Target, a DNA binding HTH domain-containing protein from Sorangium cellulosum (possibly one domain of it): MAAESDGAACAAPPAEAPTPQPGADAMARLRQEMKALERQRVVEALEQSAGNQTRAAKLLGISLRTLINRIDEYGIPRPRKRMS

Starting binder, a 126-residue nanobody: QVQLQESGGGLVQAGGSLRLSCAASGGTSNLRAMAWFRQAPGKAREFAAGILVDFGPTDYEDSVKGRFTISRDNAKNTMYLQMNSLKPEDTAVYYCAAIGVRYDSSGSRVYDYDYWGKGTQVTVSS

Predicted complex (target, then binder):
């Protein structure tokens, strides 16, 4: 009655990991680095596009909606319009 | 749930090349990143290469830089690892991994998921 004891049947969520996966720390590090790199690439594209979001999305090769979602997710400042 | 299936492993002589594939299926629209990890005999599973789903390659482990190239075909939801100039030290089980984020109907972030494949053996003979 050797049960499947590794957590391969499901993603290794914290509540369900029957054996800690040897790569769990590396995965957590990857997740953190992914977020930092996404933010950096968005900021750089906006700078190269002088704040033009449509152009920045084109530079990144993503949809405008994806770009806006990432700007919001990461709290990247947007220039406020000054209408007088 | 996302399912990850690796292929392309095998036996190759030192200096040779292999191309690994990882096909993602299921709810793949929530994927944000994918990566290859590897586990050599008697060692911990360690990062080899990663790619952002929307933004391209994130990084490579130092020992594989210049030899491995990670890429992704968004239309097929498939990630690739082109491995050139293989060394016996590259012998390992290679695991596909993916990071997903779920949002609710209002767009608020609800949950992060990690997904793993079953692995594919790469053996590089000297």
């Amino acid at each position: 009655m050797a049960a499947e004891s590794d957590g391969a049947a499901c993603a290794a969520p914290p509540a369900e990991a029957p054996t800690p996966q040897p790569g769990a720390d590396a995965m957590a590090r990857l997740r953190q680095e992914m977020k930092a790199l996404e933010r950096q690439r968005v900021v750089e594209a906006l700078e190269q596009s002088a704040g033009n979001q449509t152009r920045a999305a084109k530079l990144l090769g993503i949809s405008l909606r994806t770009l806006i979602n990432r700007i919001d997710e990461y709290g990247i400042p947007r220039p406020r319009k000054r209408m007088s | 749930q996302v399912q990850l299936q690796e292929s392309g492993g095998g036996l190759v002589q030192a200096g040779g090349s292999l191309r690994l594939s990882c096909a993602a299926s299921g709810g793949t629209s929530n994927l944000r990143a994918m990566a290859w990890f590897r586990q050599a005999p008697g060692k911990a599973r360690e990062f080899a290469a990663g790619i952002l789903v929307d933004f391209g390659p994130t990084d490579y482990e130092d020992s594989v830089k210049g030899r491995f190239t990670i890429s992704r075909d968004n239309a097929k939801n498939t990630m690739y690892l082109q491995m050139n100039s293989l060394k016996p030290e590259d012998t390992a089980v290679y695991y596909c991994a993916a990071i997903g984020v779920r949002y609710d109907s209002s767009g608020s972030r609800v949950y992060d998921y990690d997904y793993w494949g079953k692995g594919t053996q790469v053996t590089v003979s000297s």

The site is mostly helical. On the target, Met27, Leu30, Met34, Leu37, Val42, Leu60 and Ile62 offer nonpolar surface, among the charges of Arg31, Lys35, Glu38, Arg41, Arg70 and Glu73. Numbering is sequential along each chain, and residues are the nanobody's unless marked as the target's.

All structures and binding effects here are computed, and only experiments could confirm them. Each step edits the template, the best design so far.

## Step 1: positions 57, 102 and 114

p.Pro57Ile + p.Arg102Glu + p.Asp114Gly gives a better predicted binder, which becomes the template. In CDR2, Pro57 made a backbone hydrogen bond to target Arg41; Ile57 instead packs against target Leu37 and Arg41. In CDR3, position 102 makes no steady contact either way, and both Asp114 and Asp112 lose their salt bridges to target Arg31. Framework Phe47 reaches target Met34. Added nonpolar contact may outweigh the lost charge pairs, but no edit is isolated.

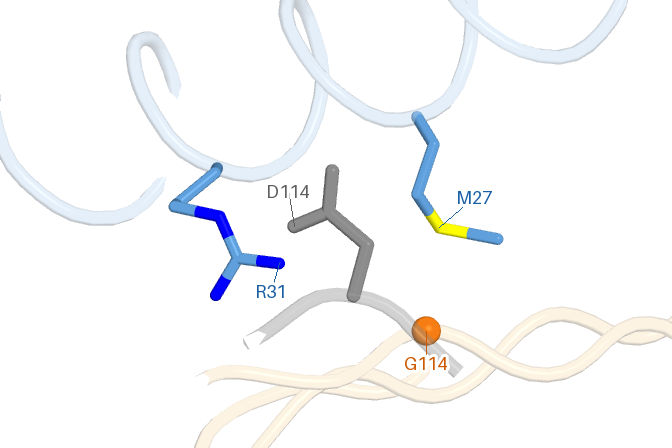
p.Asp114Gly beside target Met27 and Arg31, with the old side chain gray, the new one orange and target residues blue. Dashes in these pictures mark polar contacts in a single prediction; a bond that most other predictions lack is treated as absent in the text.

## Step 2: positions 32, 57 and 99

p.Arg32His + p.Ile57Tyr + p.Ile99His is a far poorer predicted binder. No reliable complex is modelled. In the template, Arg32 of CDR1 pairs with target Glu73, Ile57 rests on target Leu37 and Arg41, and Ile99 of CDR3 covers target Met27, Leu30 and Arg31. Histidine, polar and mostly uncharged, probably replaces neither arginine nor isoleucine well.

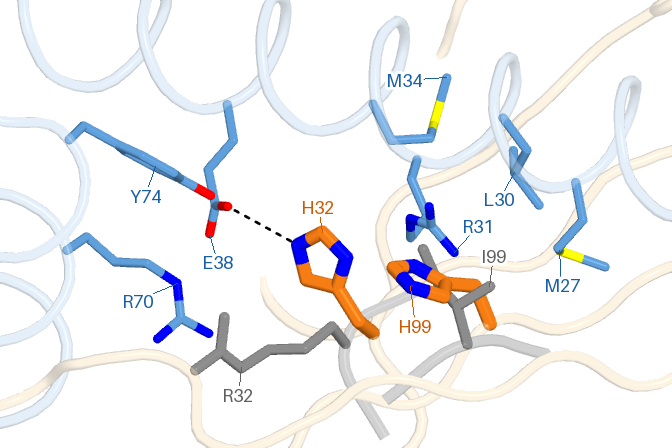
p.Arg32His and p.Ile99His near target Met27, Leu30, Arg31, Glu38, Arg70 and Tyr74.

## Step 3: positions 52, 99 and 112

With p.Leu52Pro + p.Ile99Pro + p.Asp112Asn, the predicted binder is much poorer. Its placement becomes uncertain. Leu52 of CDR2 lay against target Met34 and Glu38, while Asp112 only grazed target Arg31. Prolines at 52 and 99 remove two nonpolar packing side chains and may also distort the backbone.

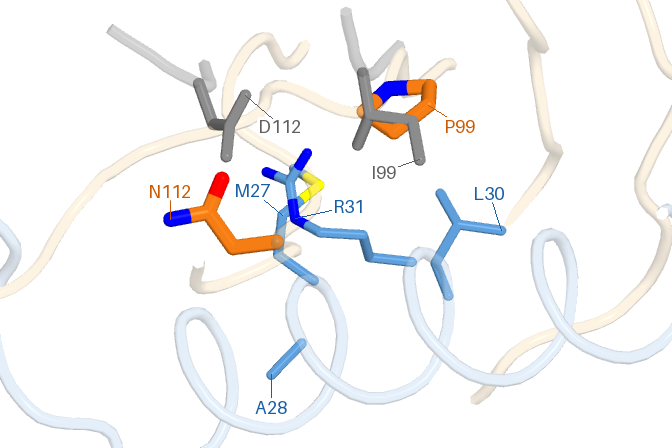
p.Ile99Pro and p.Asp112Asn, laid onto the earlier design's pose, near target Met27, Leu30 and Arg31.

## Step 4: position 110

p.Val110Pro makes a better predicted binder and is carried forward. Neither residue steadily touches the target. Elsewhere, Arg32 gains packing on target Met34, while Phe47 loses it and Leu52 leaves target Glu38. Proline may stiffen CDR3 helpfully, though the contacts do not explain the gain.

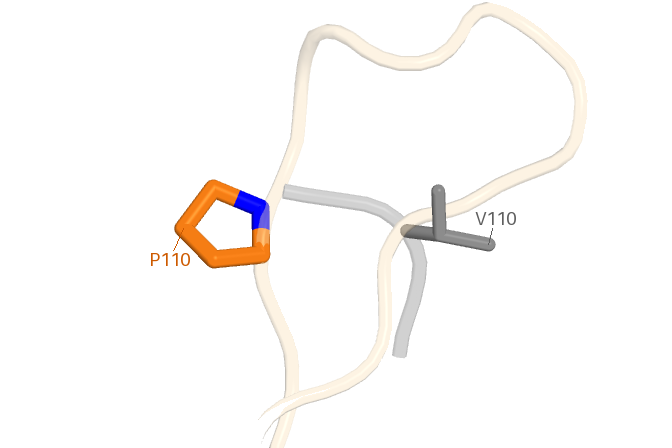
p.Val110Pro, with the old binder laid onto the new pose and no target residue close enough to draw.

## Step 5: position 55

p.Phe55Thr yields a far poorer predicted binder. The CDR2 ring had nestled among target Val42, Leu60, Ile62, Glu38 and Arg41. Small, polar threonine presumably cannot fill that space, and no dependable binding mode remains.

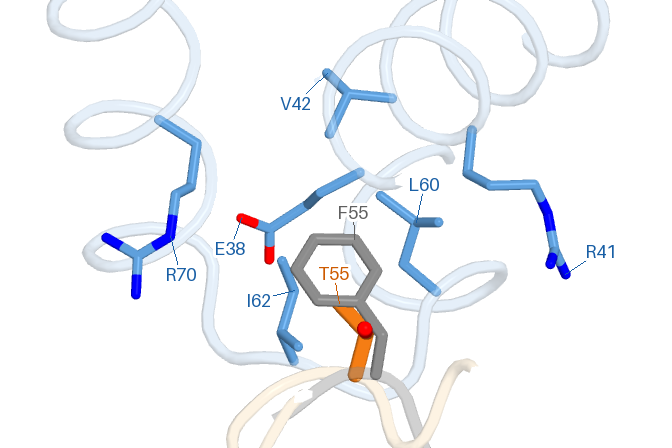
p.Phe55Thr among target Glu38, Arg41, Val42, Leu60 and Ile62.

## Step 6: position 32

p.Arg32Gln alone produces a much poorer predicted binder. Arg32 bridged target Glu38 and Glu73, hydrogen-bonded to target Tyr74 and lay against target Met34, despite the like charge of target Arg70 nearby. Glutamine is shorter and neutral, so losing this network probably explains why no clear pose emerges.

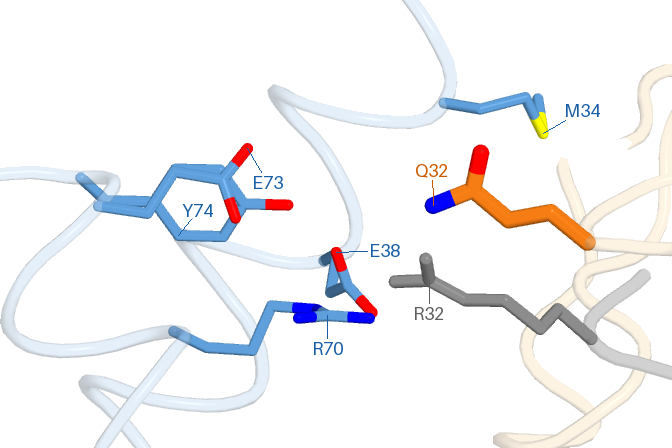
p.Arg32Gln beside target Met34, Glu38, Arg70, Glu73 and Tyr74.

## Step 7: positions 32, 59 and 114

p.Arg32Lys + p.Asp59Ser + p.Gly114Arg is also a far poorer predicted binder. The complex cannot be modelled with confidence. Asp59 had no steady contact, and Gly114 only brushed target Met27. Lysine keeps the charge at 32 but lacks the broad guanidinium group suited to several partners at once. That may matter, although the other edits could contribute.

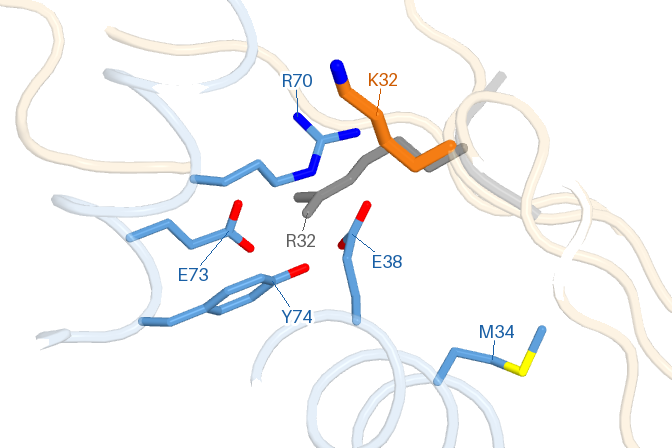
p.Arg32Lys beside target Glu38, Glu73 and Tyr74.

## Step 8: positions 52, 54 and 112

p.Leu52Phe + p.Asp54Leu + p.Asp112Asn leaves a poorer predicted binder. Phe52 spreads from target Met34 onto Leu30, Glu33 and Leu37, and Leu54 packs against target Glu38, Ile62 and Arg70. However, three salt bridges disappear: Asp54 to target Arg70, Asp112 to target Lys35 and Arg32 to target Glu38. The added packing apparently does not compensate.

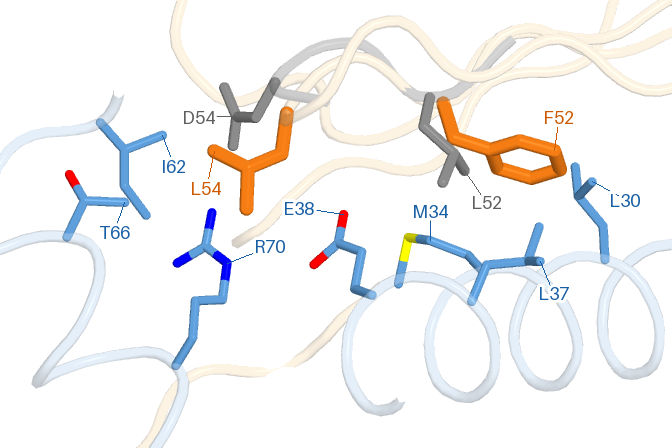
p.Leu52Phe and p.Asp54Leu near target Met34, Leu37, Ile62 and Arg70, with the old binder laid onto the new pose.

## Step 9: positions 55, 57 and 115

The predicted binder is poorer after p.Phe55Tyr + p.Ile57Met + p.Tyr115Arg. Tyr55 hydrogen-bonds to target Glu38 but loses target Val42 and Ile62, suggesting that the hydroxyl draws the ring off nonpolar surface. Met57 gives up packing on target Arg41, and position 115 hardly meets target Met27 before or after.

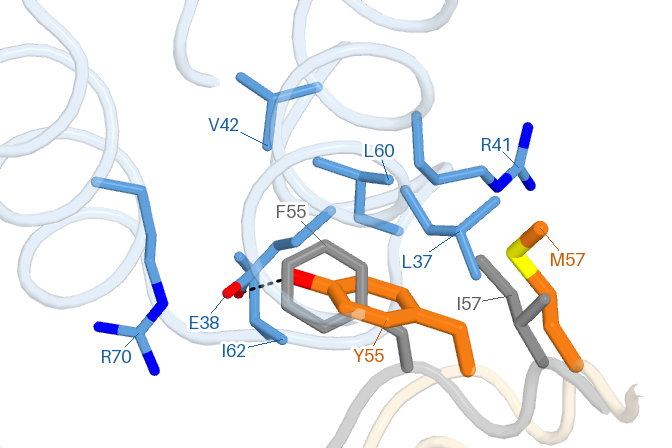
p.Phe55Tyr and p.Ile57Met near target Leu37, Glu38, Arg41, Val42 and Ile62.

## Step 10: position 99

p.Ile99Phe is about as good a predicted binder, and the template stays. The ring keeps target Leu30, Arg31 and Met34 and trades target Met27 for Lys35. This stretch of helix seems to accept either hydrophobic shape.

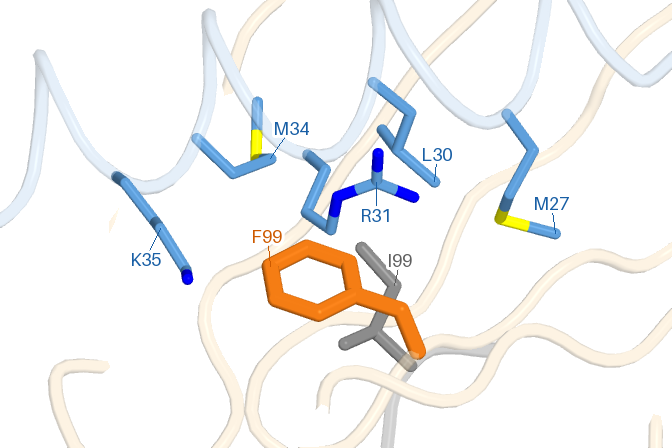
p.Ile99Phe against target Met27, Leu30, Arg31, Met34 and Lys35.

## Step 11: positions 33, 59 and 99

p.Ala33Tyr + p.Asp59Tyr + p.Ile99Met results in a poorer predicted binder. In CDR1, Tyr33 stays on target Met34 and hydrogen-bonds to target Tyr74, while Arg32 loses both of those partners and target Glu38. The larger neighbor may be displacing the arginine. Met99 also loses target Met34, and Tyr59 finds no lasting partner.

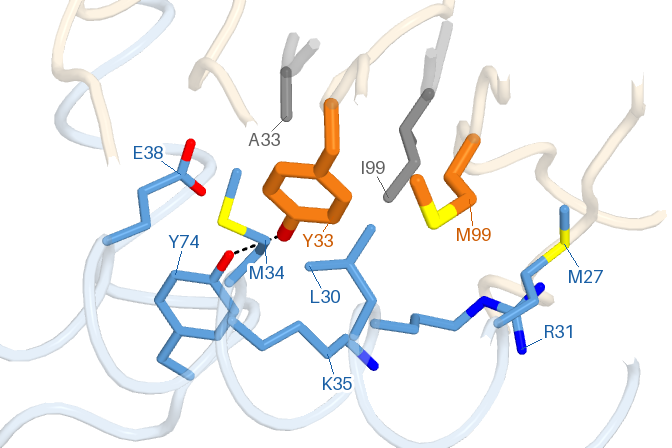
p.Ile99Met and p.Ala33Tyr near target Met27, Leu30, Met34, Glu38 and Tyr74.

## Step 12: positions 32, 54 and 57

From p.Arg32Glu + p.Asp54Phe + p.Ile57Thr comes a far poorer predicted binder. Glu32 takes over the salt bridge to target Arg70 from position 54, where phenylalanine now touches target Ile62. But Glu32 also sits near the like charge of target Glu38 and lacks arginine's contacts. That probably outweighs Thr57's new hydrogen bond to target Arg41.

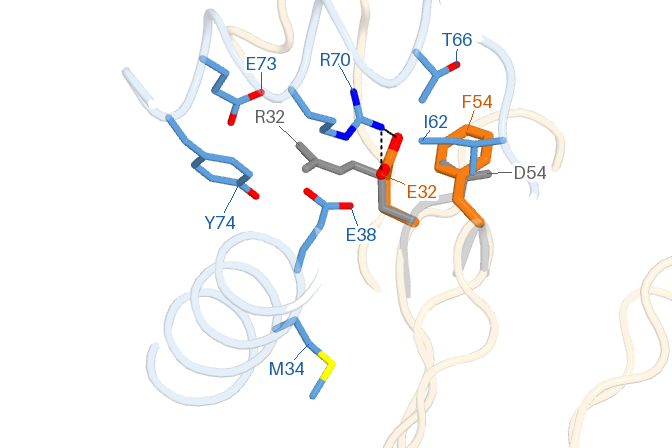
p.Arg32Glu and p.Asp54Phe near target Glu38, Ile62, Arg70 and Glu73.

## Step 13: positions 32, 112 and 114

p.Arg32Tyr + p.Asp112Asn + p.Gly114Gln gives a much poorer predicted binder. The model settles on no trustworthy arrangement. Position 114 had little contact to lose, but neutral residues at 32 and 112 cannot form the salt bridges to target Glu38, Glu73 and Lys35, a likely cause.

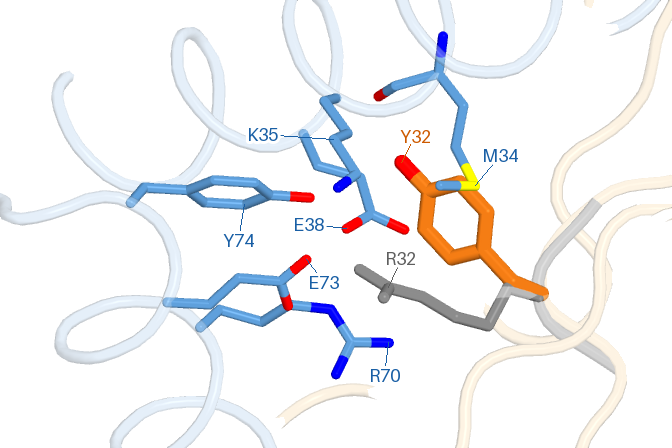
p.Arg32Tyr, laid onto the earlier design's pose, near target Lys35, Glu38, Glu73 and Tyr74.

## Step 14: positions 55, 57 and 99

p.Phe55Leu + p.Ile57Val + p.Ile99Gln is a poorer predicted binder. Leu55 keeps most of the ring's contacts but misses target Val42, and Val57 touches target Leu37 and Arg41. Polar Gln99 retains only target Arg31, abandoning Met27, Leu30 and Met34. Arg32 also loses target Met34, Glu38 and Tyr74. Thinner hydrophobic coverage plausibly contributes.

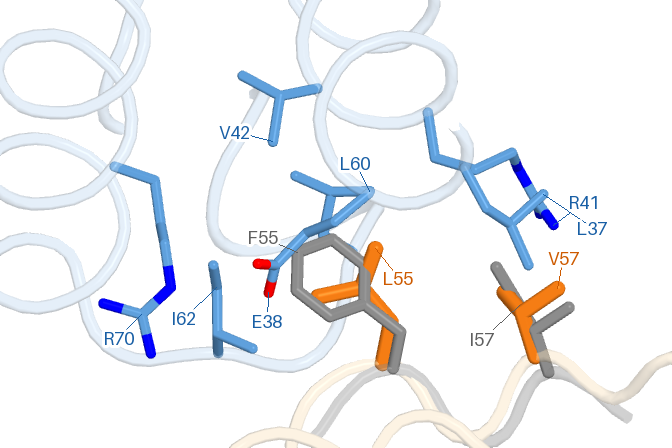
p.Phe55Leu and p.Ile57Val near target Leu37, Arg41, Val42, Leu60 and Ile62.

## Step 15: positions 52, 59 and 115

With p.Leu52Phe + p.Asp59Gly + p.Tyr115Phe, the design is a far poorer predicted binder. Phe52 adds target Leu37 to Met34, positions 59 and 115 still make little or no contact, and Arg32 loses its hydrogen bond to target Tyr74. These modest shifts do not account for so large a drop.

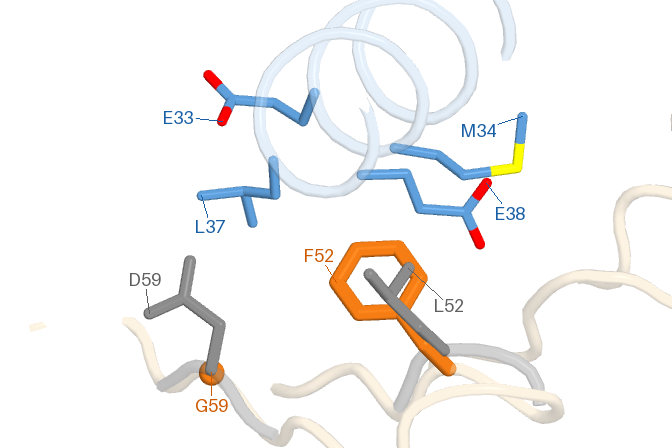
p.Leu52Phe and p.Asp59Gly near target Glu33, Met34, Leu37 and Glu38.

## Step 16: positions 30, 32 and 112

p.Asn30Asp + p.Arg32Glu + p.Asp112Leu makes a much poorer predicted binder. No convincing complex forms. Asn30 of CDR1 had no steady partner. Glu32 reverses the charge facing target Glu38 and Glu73, probably repelling them, and Leu112 cannot pair with target Lys35.

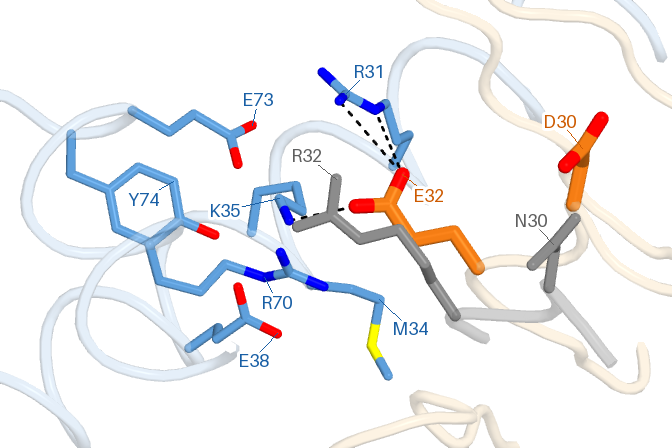
p.Arg32Glu and p.Asn30Asp near target Lys35, Glu38, Arg70 and Glu73.

## Step 17: position 35

p.Ala35Trp yields a poorer predicted binder. Both residues touch target Leu30, but with tryptophan present Ile99 loses that contact, and Arg32 loses target Glu38 and Tyr74. The bulky ring at the base of CDR1 seems to push the surfaces out of register.

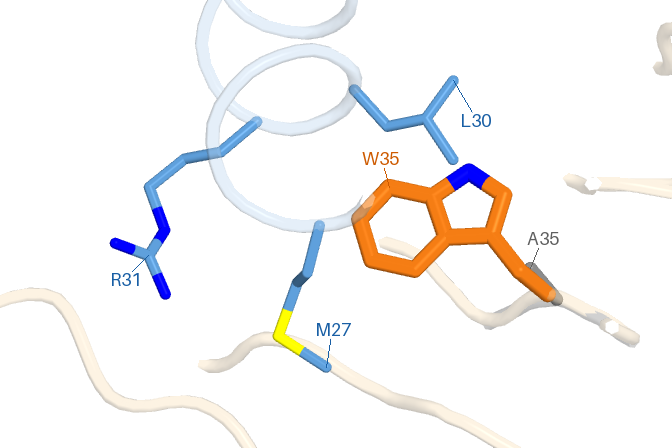
p.Ala35Trp near target Met27, Leu30 and Arg31, with the old binder laid onto the new pose.

## Step 18: position 52

A poorer predicted binder results from p.Leu52Trp. Where leucine met only target Met34, tryptophan also reaches target Leu30, Glu33 and Leu37. The contacts alone do not explain the loss, but both Phe52 variants also fell behind, suggesting that aromatic bulk fits badly here.

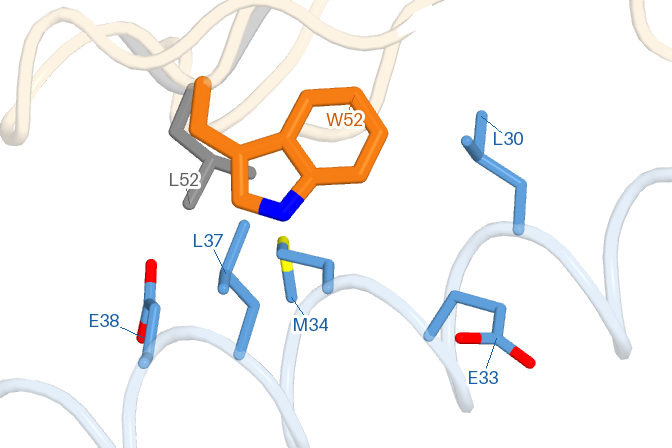
p.Leu52Trp against target Leu30, Glu33, Met34 and Leu37.

## Step 19: positions 59, 100 and 101

p.Asp59Gly + p.Gly100Lys + p.Val101Ala is a better predicted binder and becomes the template. None of these positions steadily touches the target, before or after. Asp112 gains a backbone hydrogen bond to target Arg31, so the benefit may come indirectly from CDR3 shape. Gly59 also appeared in step 15 and cannot be credited alone.

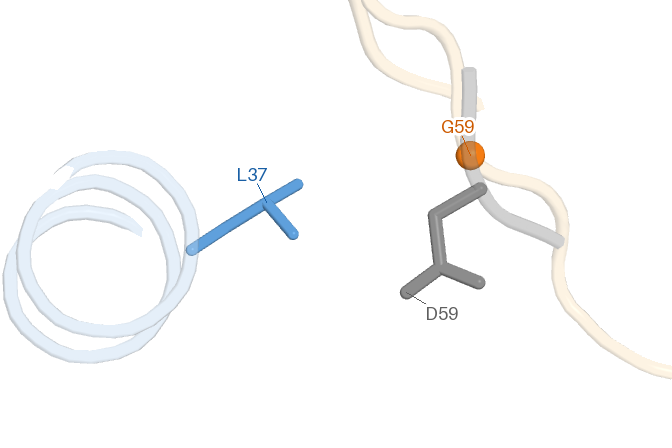
p.Asp59Gly near target Leu37.

## What this target wants

The best design combines steps 1, 4 and 19 and is a far better predicted binder than the start, with a confidently modelled interface: QVQLQESGGGLVQAGGSLRLSCAASGGTSNLRAMAWFRQAPGKAREFAAGILVDFGITGYEDSVKGRFTISRDNAKNTMYLQMNSLKPEDTAVYYCAAIKAEYDSSGSRPYDYGYWGKGTQVTVSS

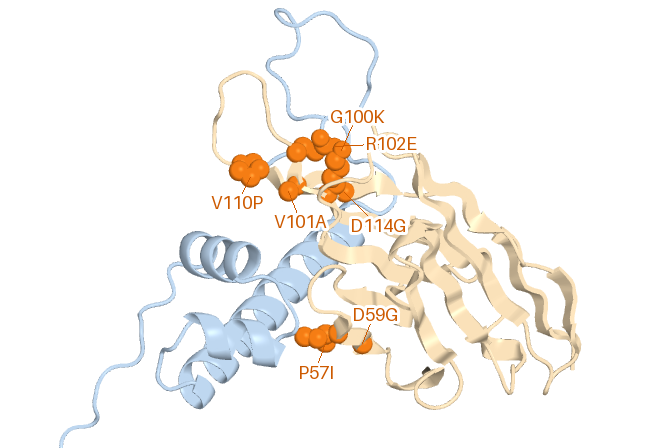
The whole final complex, with the target pale blue, the binder pale orange and side chains that differ from the start as orange spheres.

The predictions favor arginine at 32, linking target Glu38, Glu73 and Tyr74, and phenylalanine at 55, against target Val42, Leu60 and Ile62. Every variant that changes either falls behind, and single edits confirm each one's importance in the model.

Along the target's Met27 to Leu37 surface, they favor nonpolar side chains of fitting size: isoleucine or phenylalanine at 99, leucine at 52 and alanine at 35, supported by framework Phe37, Phe47 and Trp116. Ala33, Ile57 and the aspartates at 54 and 112, which pair with target Arg70 and Lys35, look worth keeping, though they were changed only alongside other edits.

The predictions disfavor aromatic bulk at 35 or 52, small or polar replacements at 55, probably polar residues at 99, and neighbors that disturb Arg32. Extra contacts do not guarantee better predicted binding. The gains come largely from loop positions that make no steady contact, including proline at 110, with the central contacts left in place.